Interviewer: A helical glutamate, held between an arginine and a lysine of an antibody Fv, marks this site on an archaeal gamma-butyrobetaine hydroxylase-like N-terminal domain-containing protein.

The target sequence is: MDASDSLTDLERGKEDCVMRFADDQAFRVDYLEIRLTCPCAKCGPRQENEQRIIEFREEVMRLRLDKPKAELVGRYGLRFSWPSGCSSGIFSFPLLRGVCEEKGTLLG

The starting Fv, numbered sequentially along each chain, is: VH: QVQLVQSGAEVKKPGASVKVSCKASGYTFTDYAIHWVRQAPGQGLEWMGRINTKNGNTKYAPRLQDRVTMTRDTSTSTVYMELSSLRSEDTAVYYCARLPVLPYSMHYWGQGTTVTVSS VL: DVVMTQSPLSLPVTLGQPASISCKSSQSLLVGDGITTLNWFQQRPGQSPRRLIYEGSKRDSGVPDRFSGSGSGTDFTLKISRVEAEDVGVYYCMQNLGGRVTFGQGTRLEIK

The predicted pose of the binder on its target:
């Protein structure tokens, strides 16, 4: 695992969080966007085409996602404990970096 | 349906610059980064970089970072790749592509733009 | 950077016979709860690349079942159970950890 993708800090807000990585880049990203990228076996296939993504987003938008607990999984990822819905996904640091790059906002 | 439609072929002289456009349709433009990949004749695929379409943040391949610039226009759902100080080695087909990090997410490629740098 | 190394680079095959292409990464692509960031692409002559396999082993929509992917960690294989004329082209493995993309060198599949 590339050391530059390691998460070094997480600041949890109400509806979003700030993630800082080992290369000192920090991103603001909505919990909604993180939740939509859940890699677990139940959520992954729900993103296989544009129609299913639309349906999945609508379902996730009804969930309570505010200020989840976050815990480290080994040295490679996080598990979020969402206030509602499934919390079984493990988000690797490279996946979180990719989500930040695609969906987040780089902070100055 | 998702489409990435690129601008037409270009013929350039060494030392010039080229700017290739890539217009996205069929999805929310700001939801996905756009990558650029080139392929010289008879050669493999070379990643050039990507742009975050929401905020304009870029990451470039180190070999090209001094010469490549990527921009986007959210009002037209269009990404641009500009390569300066062209050399004959830059003769290639240039592709834009939507290559999401999510394993289940769909990948889409533009049709390619041939850039020929004649010595 | 993650280096992707394919072998063989040239693969002549008799119609109807199997083909196998290897891809090795310099870092493990297996992360978290069984997630693999390995993709296989096919590029037919004169066309844009098309994804065949994602997550190491899952076929993309519309891909014939004669294509299969296997492997994990750093060692991956694309297999074609019975090569058909339309399979001629170049096959690439690709990884996209952390939003940075790298490709293997490509394997040119040709009919003998």
């Amino acid at each position: 695992m590339d050391a530059s993708d390691s998460l070094t800090d997480l600041e949890r807000g109400k509806e979003d969080c700030v993630m800082r990585f080992a290369d000192d880049q920090a991103f603001r990203v909505d919990y909604l966007e993180i939740r939509l990228t859940c890699p677990c076996a139940k959520c992954g296939p729900r993103q296989e085409n544009e129609q299913r993504i639309i349906e999945f987003r609508e379902e996730v938008m009804r969930l309570r996602l505010d200020k989840p607990k976050a815990e480290l999984v080994g040295r490679y990822g996080l598990r979020f404990s969402w206030p509602s819905g499934c919390s079984s996904g493990i988000f690797s640091f490279p996946l979180l970096r990719g989500v930040c790059e695609e969906k987040g906002t780089l902070l100055g | 349906q998702v489409q990435l439609v690129q601008s037409g072929a270009e013929v350039k002289k060494p030392g010039a610059s080229v700017k290739v456009s890539c217009k996205a349709s069929g999805y929310t433009f700001t939801d996905y980064a756009i990558h650029w990949v080139r392929q010289a004749p008879g050669q493999g695929l070379e990643w050039m970089g990507r742009i975050n379409t929401k905020n304009g943040n870029t990451k470039y391949a180190p070999r090209l970072q001094d010469r490549v610039t990527m921009t986007r226009d959210t009002s037209t759902s269009t990404v641009y790749m500009e390569l300066s100080s062209l050399r004959s080695e830059d003769t290639a087909v240039y592709y834009c592509a939507r290559l999401p990090v999510l394993p289940y997410s769909m990948h889409y490629w533009g049709q390619g733009t041939t850039v020929t740098v004649s010595s | 950077d993650v280096v992707m190394t394919q072998s063989p680079l040239s693969l002549p095959v008799t119609l109807g016979q199997p083909a196998s292409i290897s891809c090795k990464s310099s870092q493990s692509l297996l992360v978290g709860d069984g997630i693999t960031t390995l993709n296989w692409f096919q590029q037919r002559p004169g066309q844009s690349p098309r994804r065949l396999i994602y997550e190491g082993s899952k076929r993309d929509s519309g891909v014939p079942d004669r294509f299969s992917g296997s492997g994990s960690g750093t060692d991956f294989t694309l297999k074609i159970s019975r090569v058909e004329a339309e399979d001629v082209g170049v096959y690439y493995c690709m990884q996209n950890l952390g939003g940075r993309v790298t490709f293997g060198q490509g394997t040119r599949l040709e009919i003998k």

How are the variants judged?

Designer: Every structure and outcome comes from a computer prediction of the complex, with nothing measured at the bench.

Interviewer: That glutamate is target E101. What happens when its lysine partner is replaced, in VH K59L?

Designer: Predicted binding is much weaker. VH K59, in CDR-H2, forms a salt bridge with target E101, although it also lies near the like-charged target R97. Leucine removes both interactions and leaves the binding pose uncertain, suggesting that the attraction outweighs the repulsion.

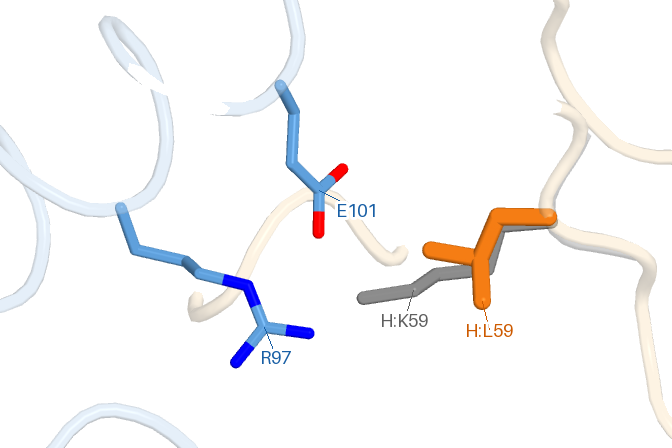
VH K59L near target R97 and E101, with the old side chain gray, the new one orange and target residues blue. Only one of the repeated predictions is pictured each time, with dashes for its possible hydrogen bonds; a bond that most other predictions lack is treated as absent in the text.

Interviewer: What about VH K54G + VH V101W + VL G98E?

Designer: That gives a large predicted loss. In the parent sequence, VH V101 of CDR-H3 rests against target G98 and E102, while the other two positions only graze the surface. Tryptophan may be too bulky, or the new glutamate repelled by target D5 and E101, but no reliable complex emerges and the effects cannot be separated.

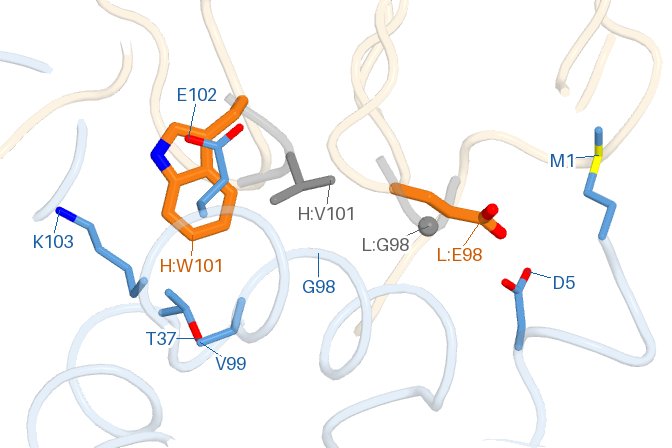
VH V101W and VL G98E among target residues including D5, G98 and E102.

Interviewer: And VH K54F + VH V101F + VH Y104N?

Designer: It scores far below the parent sequence. VH K54 only brushes target K103, but the variant also enlarges the valine and removes a CDR-H3 tyrosine lying against target G44, P45 and Q47. Any of the three could contribute, and the new contacts are too uncertain to interpret.

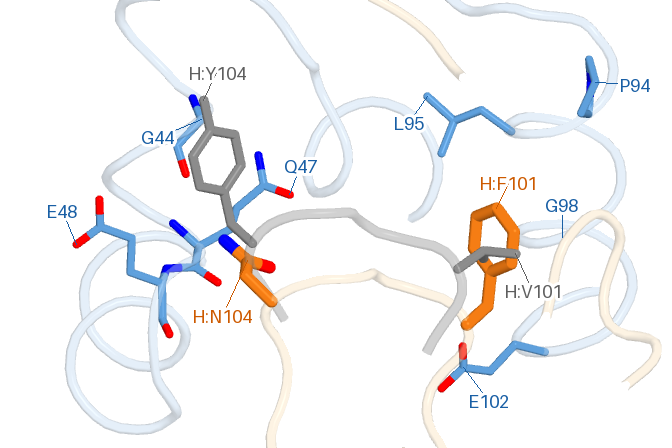
VH V101F and VH Y104N near target G44, Q47, G98 and E102.

Interviewer: How does VH Y32I fare?

Designer: Predicted binding is sharply reduced, with no dependable pose. This CDR-H1 tyrosine makes only glancing contact with target I53, E102 and K103, which does not explain so large an effect. Its ring might support the neighboring loops.

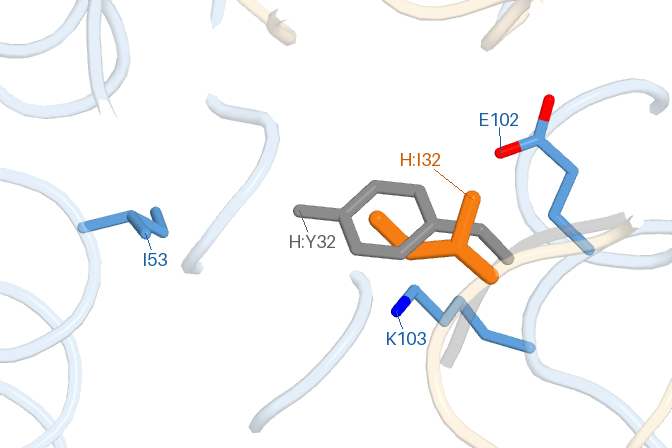
VH Y32I beside target I53, E102 and K103.

Interviewer: What does VL G98I do?

Designer: It is expected to reduce affinity. This CDR-L3 glycine skims target D5, P94, R97, G98 and E101. The isoleucine variant cannot be placed with confidence, but there may be little room for a branched side chain, or the loop may need glycine's flexibility.

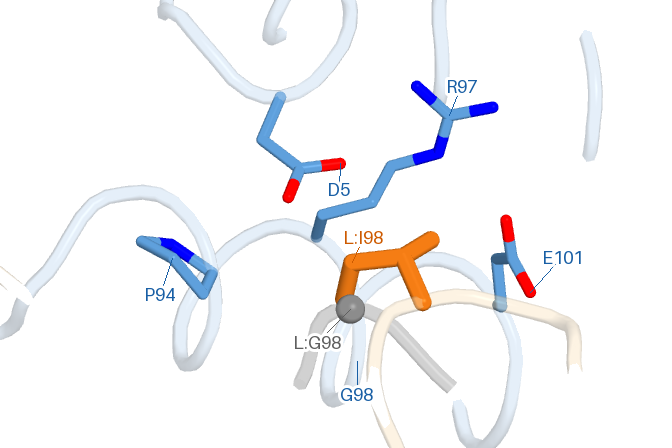
VL G98I with target D5, P94, R97, G98 and E101.

Interviewer: And VH K59D + VH Y104H + VH Y108N?

Designer: The predicted loss is large, and the docking is unresolved. Aspartate reverses the charge facing target E101, histidine alters the ring against target G44, P45 and Q47, and asparagine replaces a light touch on target E50. Charge reversal is a plausible cause, given VH K59L, but it is not isolated here.

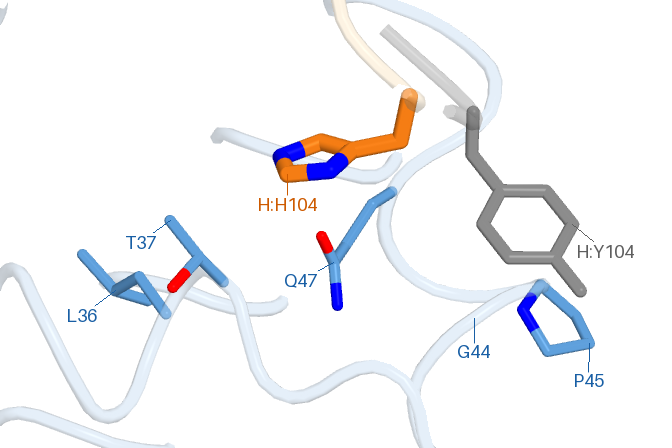
VH Y104H near target T37, G44, P45 and Q47.

Interviewer: What happens with VH N52D?

Designer: Predicted binding is far weaker. This CDR-H2 asparagine hydrogen-bonds to the backbone of target E101 and G104. Aspartate has a similar shape but cannot donate a side-chain hydrogen bond, and it brings negative charge to an acidic patch. With no trustworthy pose, that explanation remains an inference.

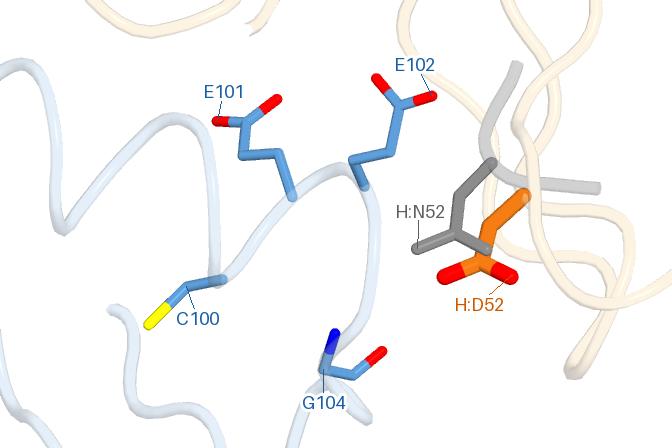
VH N52D beside target C100, E101, E102 and G104.

Interviewer: How about VH Y27N + VH R50K + VH N52H?

Designer: This variant scores far below the parent sequence and has no well-defined placement. VH Y27 hardly reaches target E50, whereas VH R50 packs against target E101 and forms a salt bridge with it. Lysine keeps that charge, but it and the histidine replacing VH N52 may miss the original bonding geometry. Their individual shares are unknown.

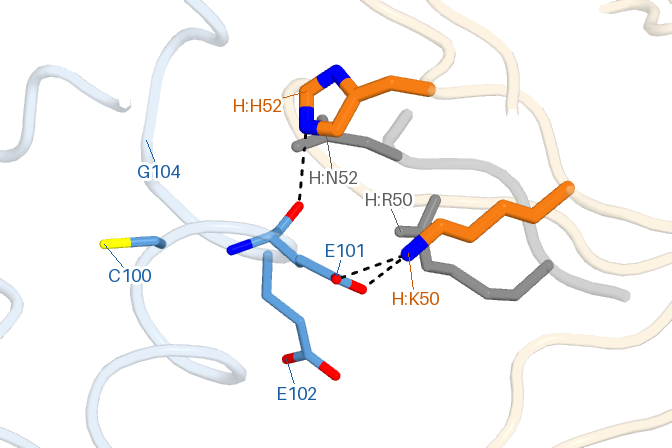
VH R50K and VH N52H with target C100, E101, E102 and G104.

Interviewer: What does VH Y104R do?

Designer: Predicted binding is improved, and this becomes the parent sequence. Like the tyrosine, arginine lies against target G44 and Q47, but it trades packing on target P45 for a hydrogen bond to the backbone of target P39. Its long stem and polar tip seem to suit this surface.

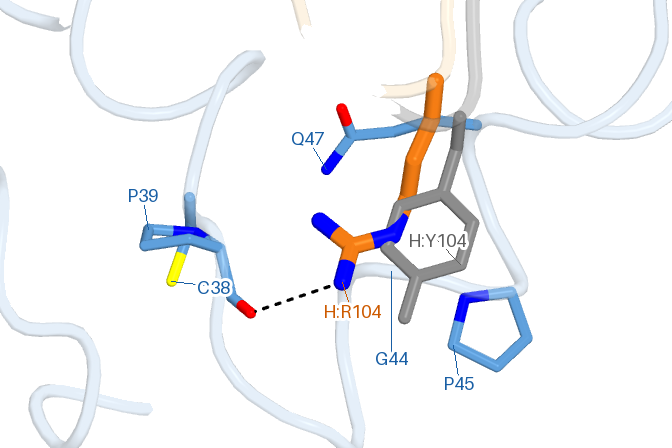
VH Y104R near target P39, G44, P45 and Q47.

Interviewer: And VH L102A on that background?

Designer: It brings a large predicted gain and is carried forward. Both side chains contact target T37 from CDR-H3. With alanine, VH V101 also reaches target V99, and VH R104 gains packing and a salt bridge with target E48. The smaller residue probably lets the loop settle more snugly.

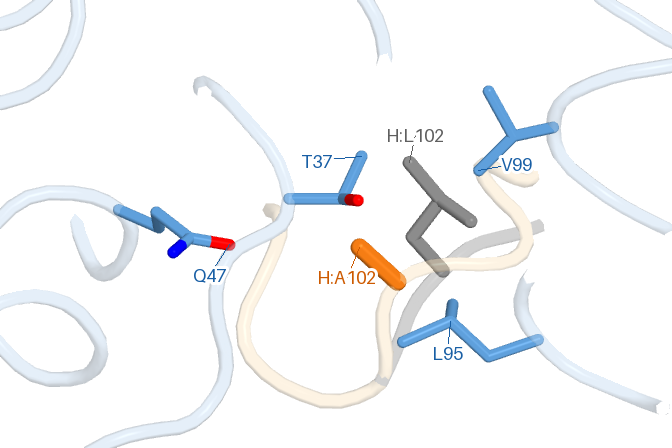
VH L102A with target T37, Q47, L95 and V99.

Interviewer: How does VH V101Y compare?

Designer: It scores below the parent sequence. Valine sits among target L95, G98, V99 and E102, with a backbone hydrogen bond to the last. Tyrosine reaches target T37 and K103 but gives up that bond and the packing on target L95 and G98. Although some contacts form elsewhere, VH R50 loses packing and a hydrogen bond with target E101. The ring appears too large, consistent with the earlier aromatic replacements here.

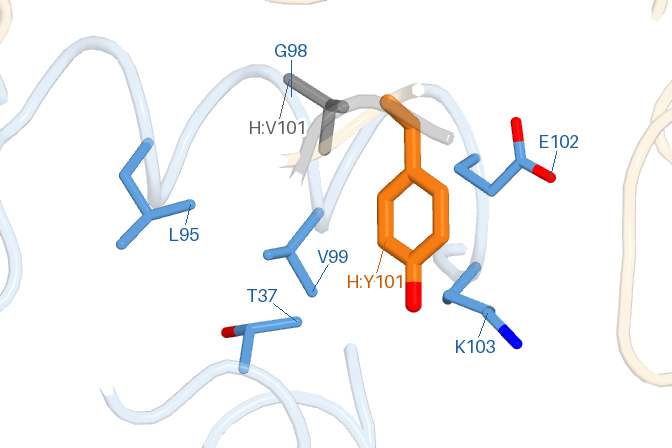
VH V101Y among target T37, L95, G98, V99, E102 and K103.

Interviewer: What about VL L30F?

Designer: Predicted binding is essentially unchanged. Neither residue makes a lasting target contact from this CDR-L1 position, and the parent sequence keeps leucine.

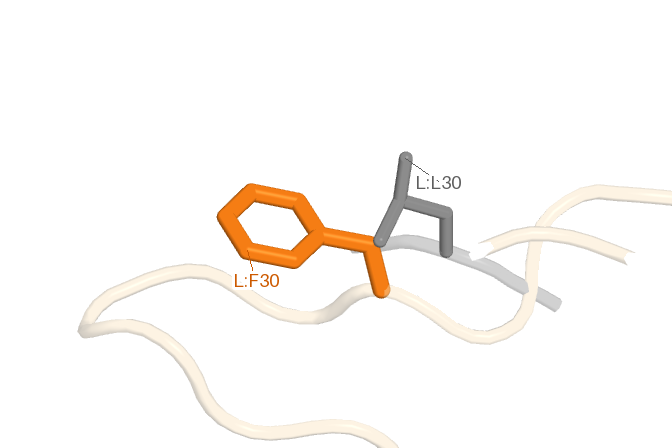
VL L30F, with no target residue close enough to draw.

Interviewer: And VH N55S + VL D33F + VL G99R?

Designer: Together they are expected to enhance affinity, and all three join the parent sequence. In CDR-L1, VL D33 only grazes the target, whereas phenylalanine covers target C38, P39, C40, G89 and I90. In CDR-L3, arginine replaces a barely engaged glycine, hydrogen-bonding to target S4 and pairing with target D23, though it lies against the positive target R97. Serine gives up the hydrogen bonds from VH N55 to target G104 and T105. Burying the largely nonpolar patch may help, but no single replacement can take the credit.

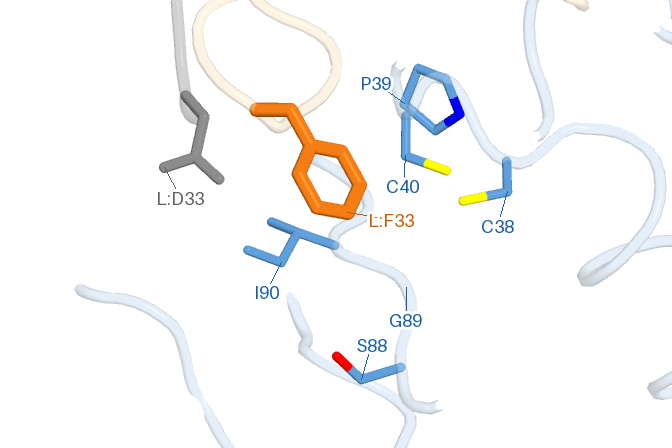
VL D33F near target C38, P39, C40, G89 and I90, with the old binder laid onto the new pose.

Interviewer: What happens with VL R99D?

Designer: It scores about level with the parent sequence, so arginine stays. Aspartate loses the bonds to target S4 and D23 and rests against target R97 and E101, amid several negative charges. Tolerance of this reversal suggests that the arginine's salt bridge is not what drives the preceding gain.

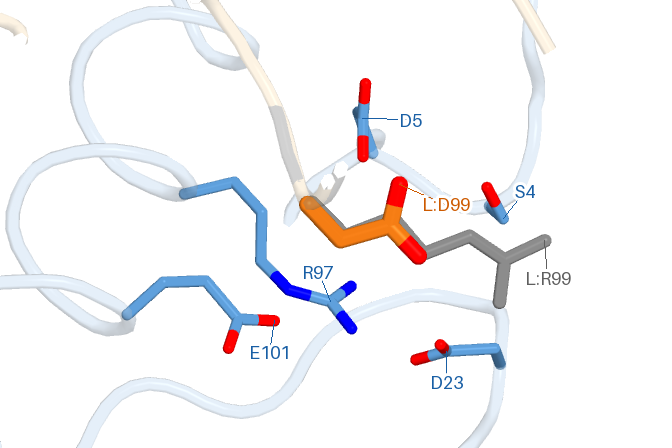
VL R99D with target S4, D5, D23, R97 and E101.

Interviewer: And VH R98Y?

Designer: Predicted binding is greatly reduced. This CDR-H3 arginine forms a salt bridge with target E50, while tyrosine finds no stable partner. VL L30 and VL V31 also lose their backbone hydrogen bonds to target S92, so the bridge may help orient the whole Fv.

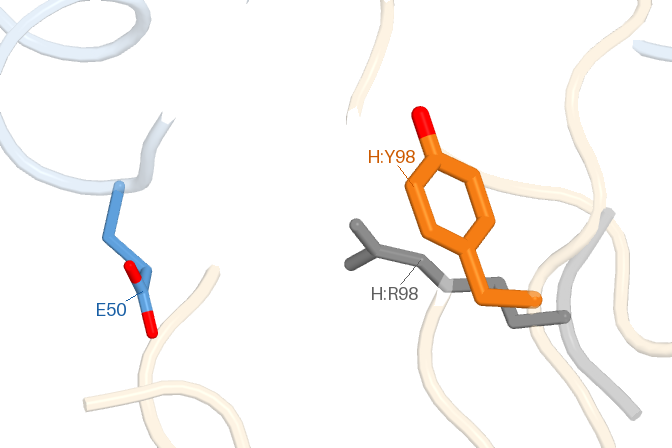
VH R98Y beside target E50.

Interviewer: Which design comes out best overall?

Designer: The one carrying VH N55S + VH L102A + VH Y104R + VL D33F + VL G99R. It scores far above the start, with a confidently predicted interface.

Its sequence is: VH: QVQLVQSGAEVKKPGASVKVSCKASGYTFTDYAIHWVRQAPGQGLEWMGRINTKSGNTKYAPRLQDRVTMTRDTSTSTVYMELSSLRSEDTAVYYCARLPVAPRSMHYWGQGTTVTVSS VL: DVVMTQSPLSLPVTLGQPASISCKSSQSLLVGFGITTLNWFQQRPGQSPRRLIYEGSKRDSGVPDRFSGSGSGTDFTLKISRVEAEDVGVYYCMQNLGRRVTFGQGTRLEIK

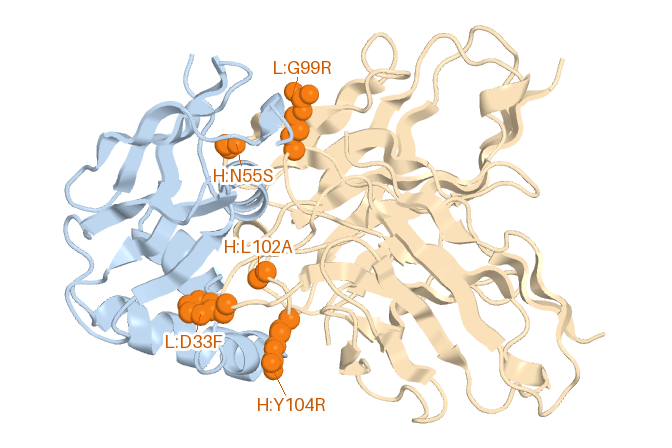
The final complex, with the target pale blue, the binder pale orange and side chains that differ from the start as orange spheres.

Interviewer: So what does this target want from a binder?

Designer: The predictions favor positive side chains facing its glutamates: VH R50 and VH K59 at target E101, VH R98 at target E50, and VH R104 at target E48. They also favor a neutral hydrogen-bond donor at VH 52, tyrosine at VH 32, and compact residues in the close-fitting spots, namely VH V101, VH A102 and VL G98. An aromatic at VL 33 looks useful over the patch around target P39, though its support comes only from a combined variant. VL 30 and VL 99 appear more tolerant. The changes to avoid are removing the charge at VH 59 or VH 98, placing an acid at VH 52, and adding bulk where the CDR3 loops meet the target's helices.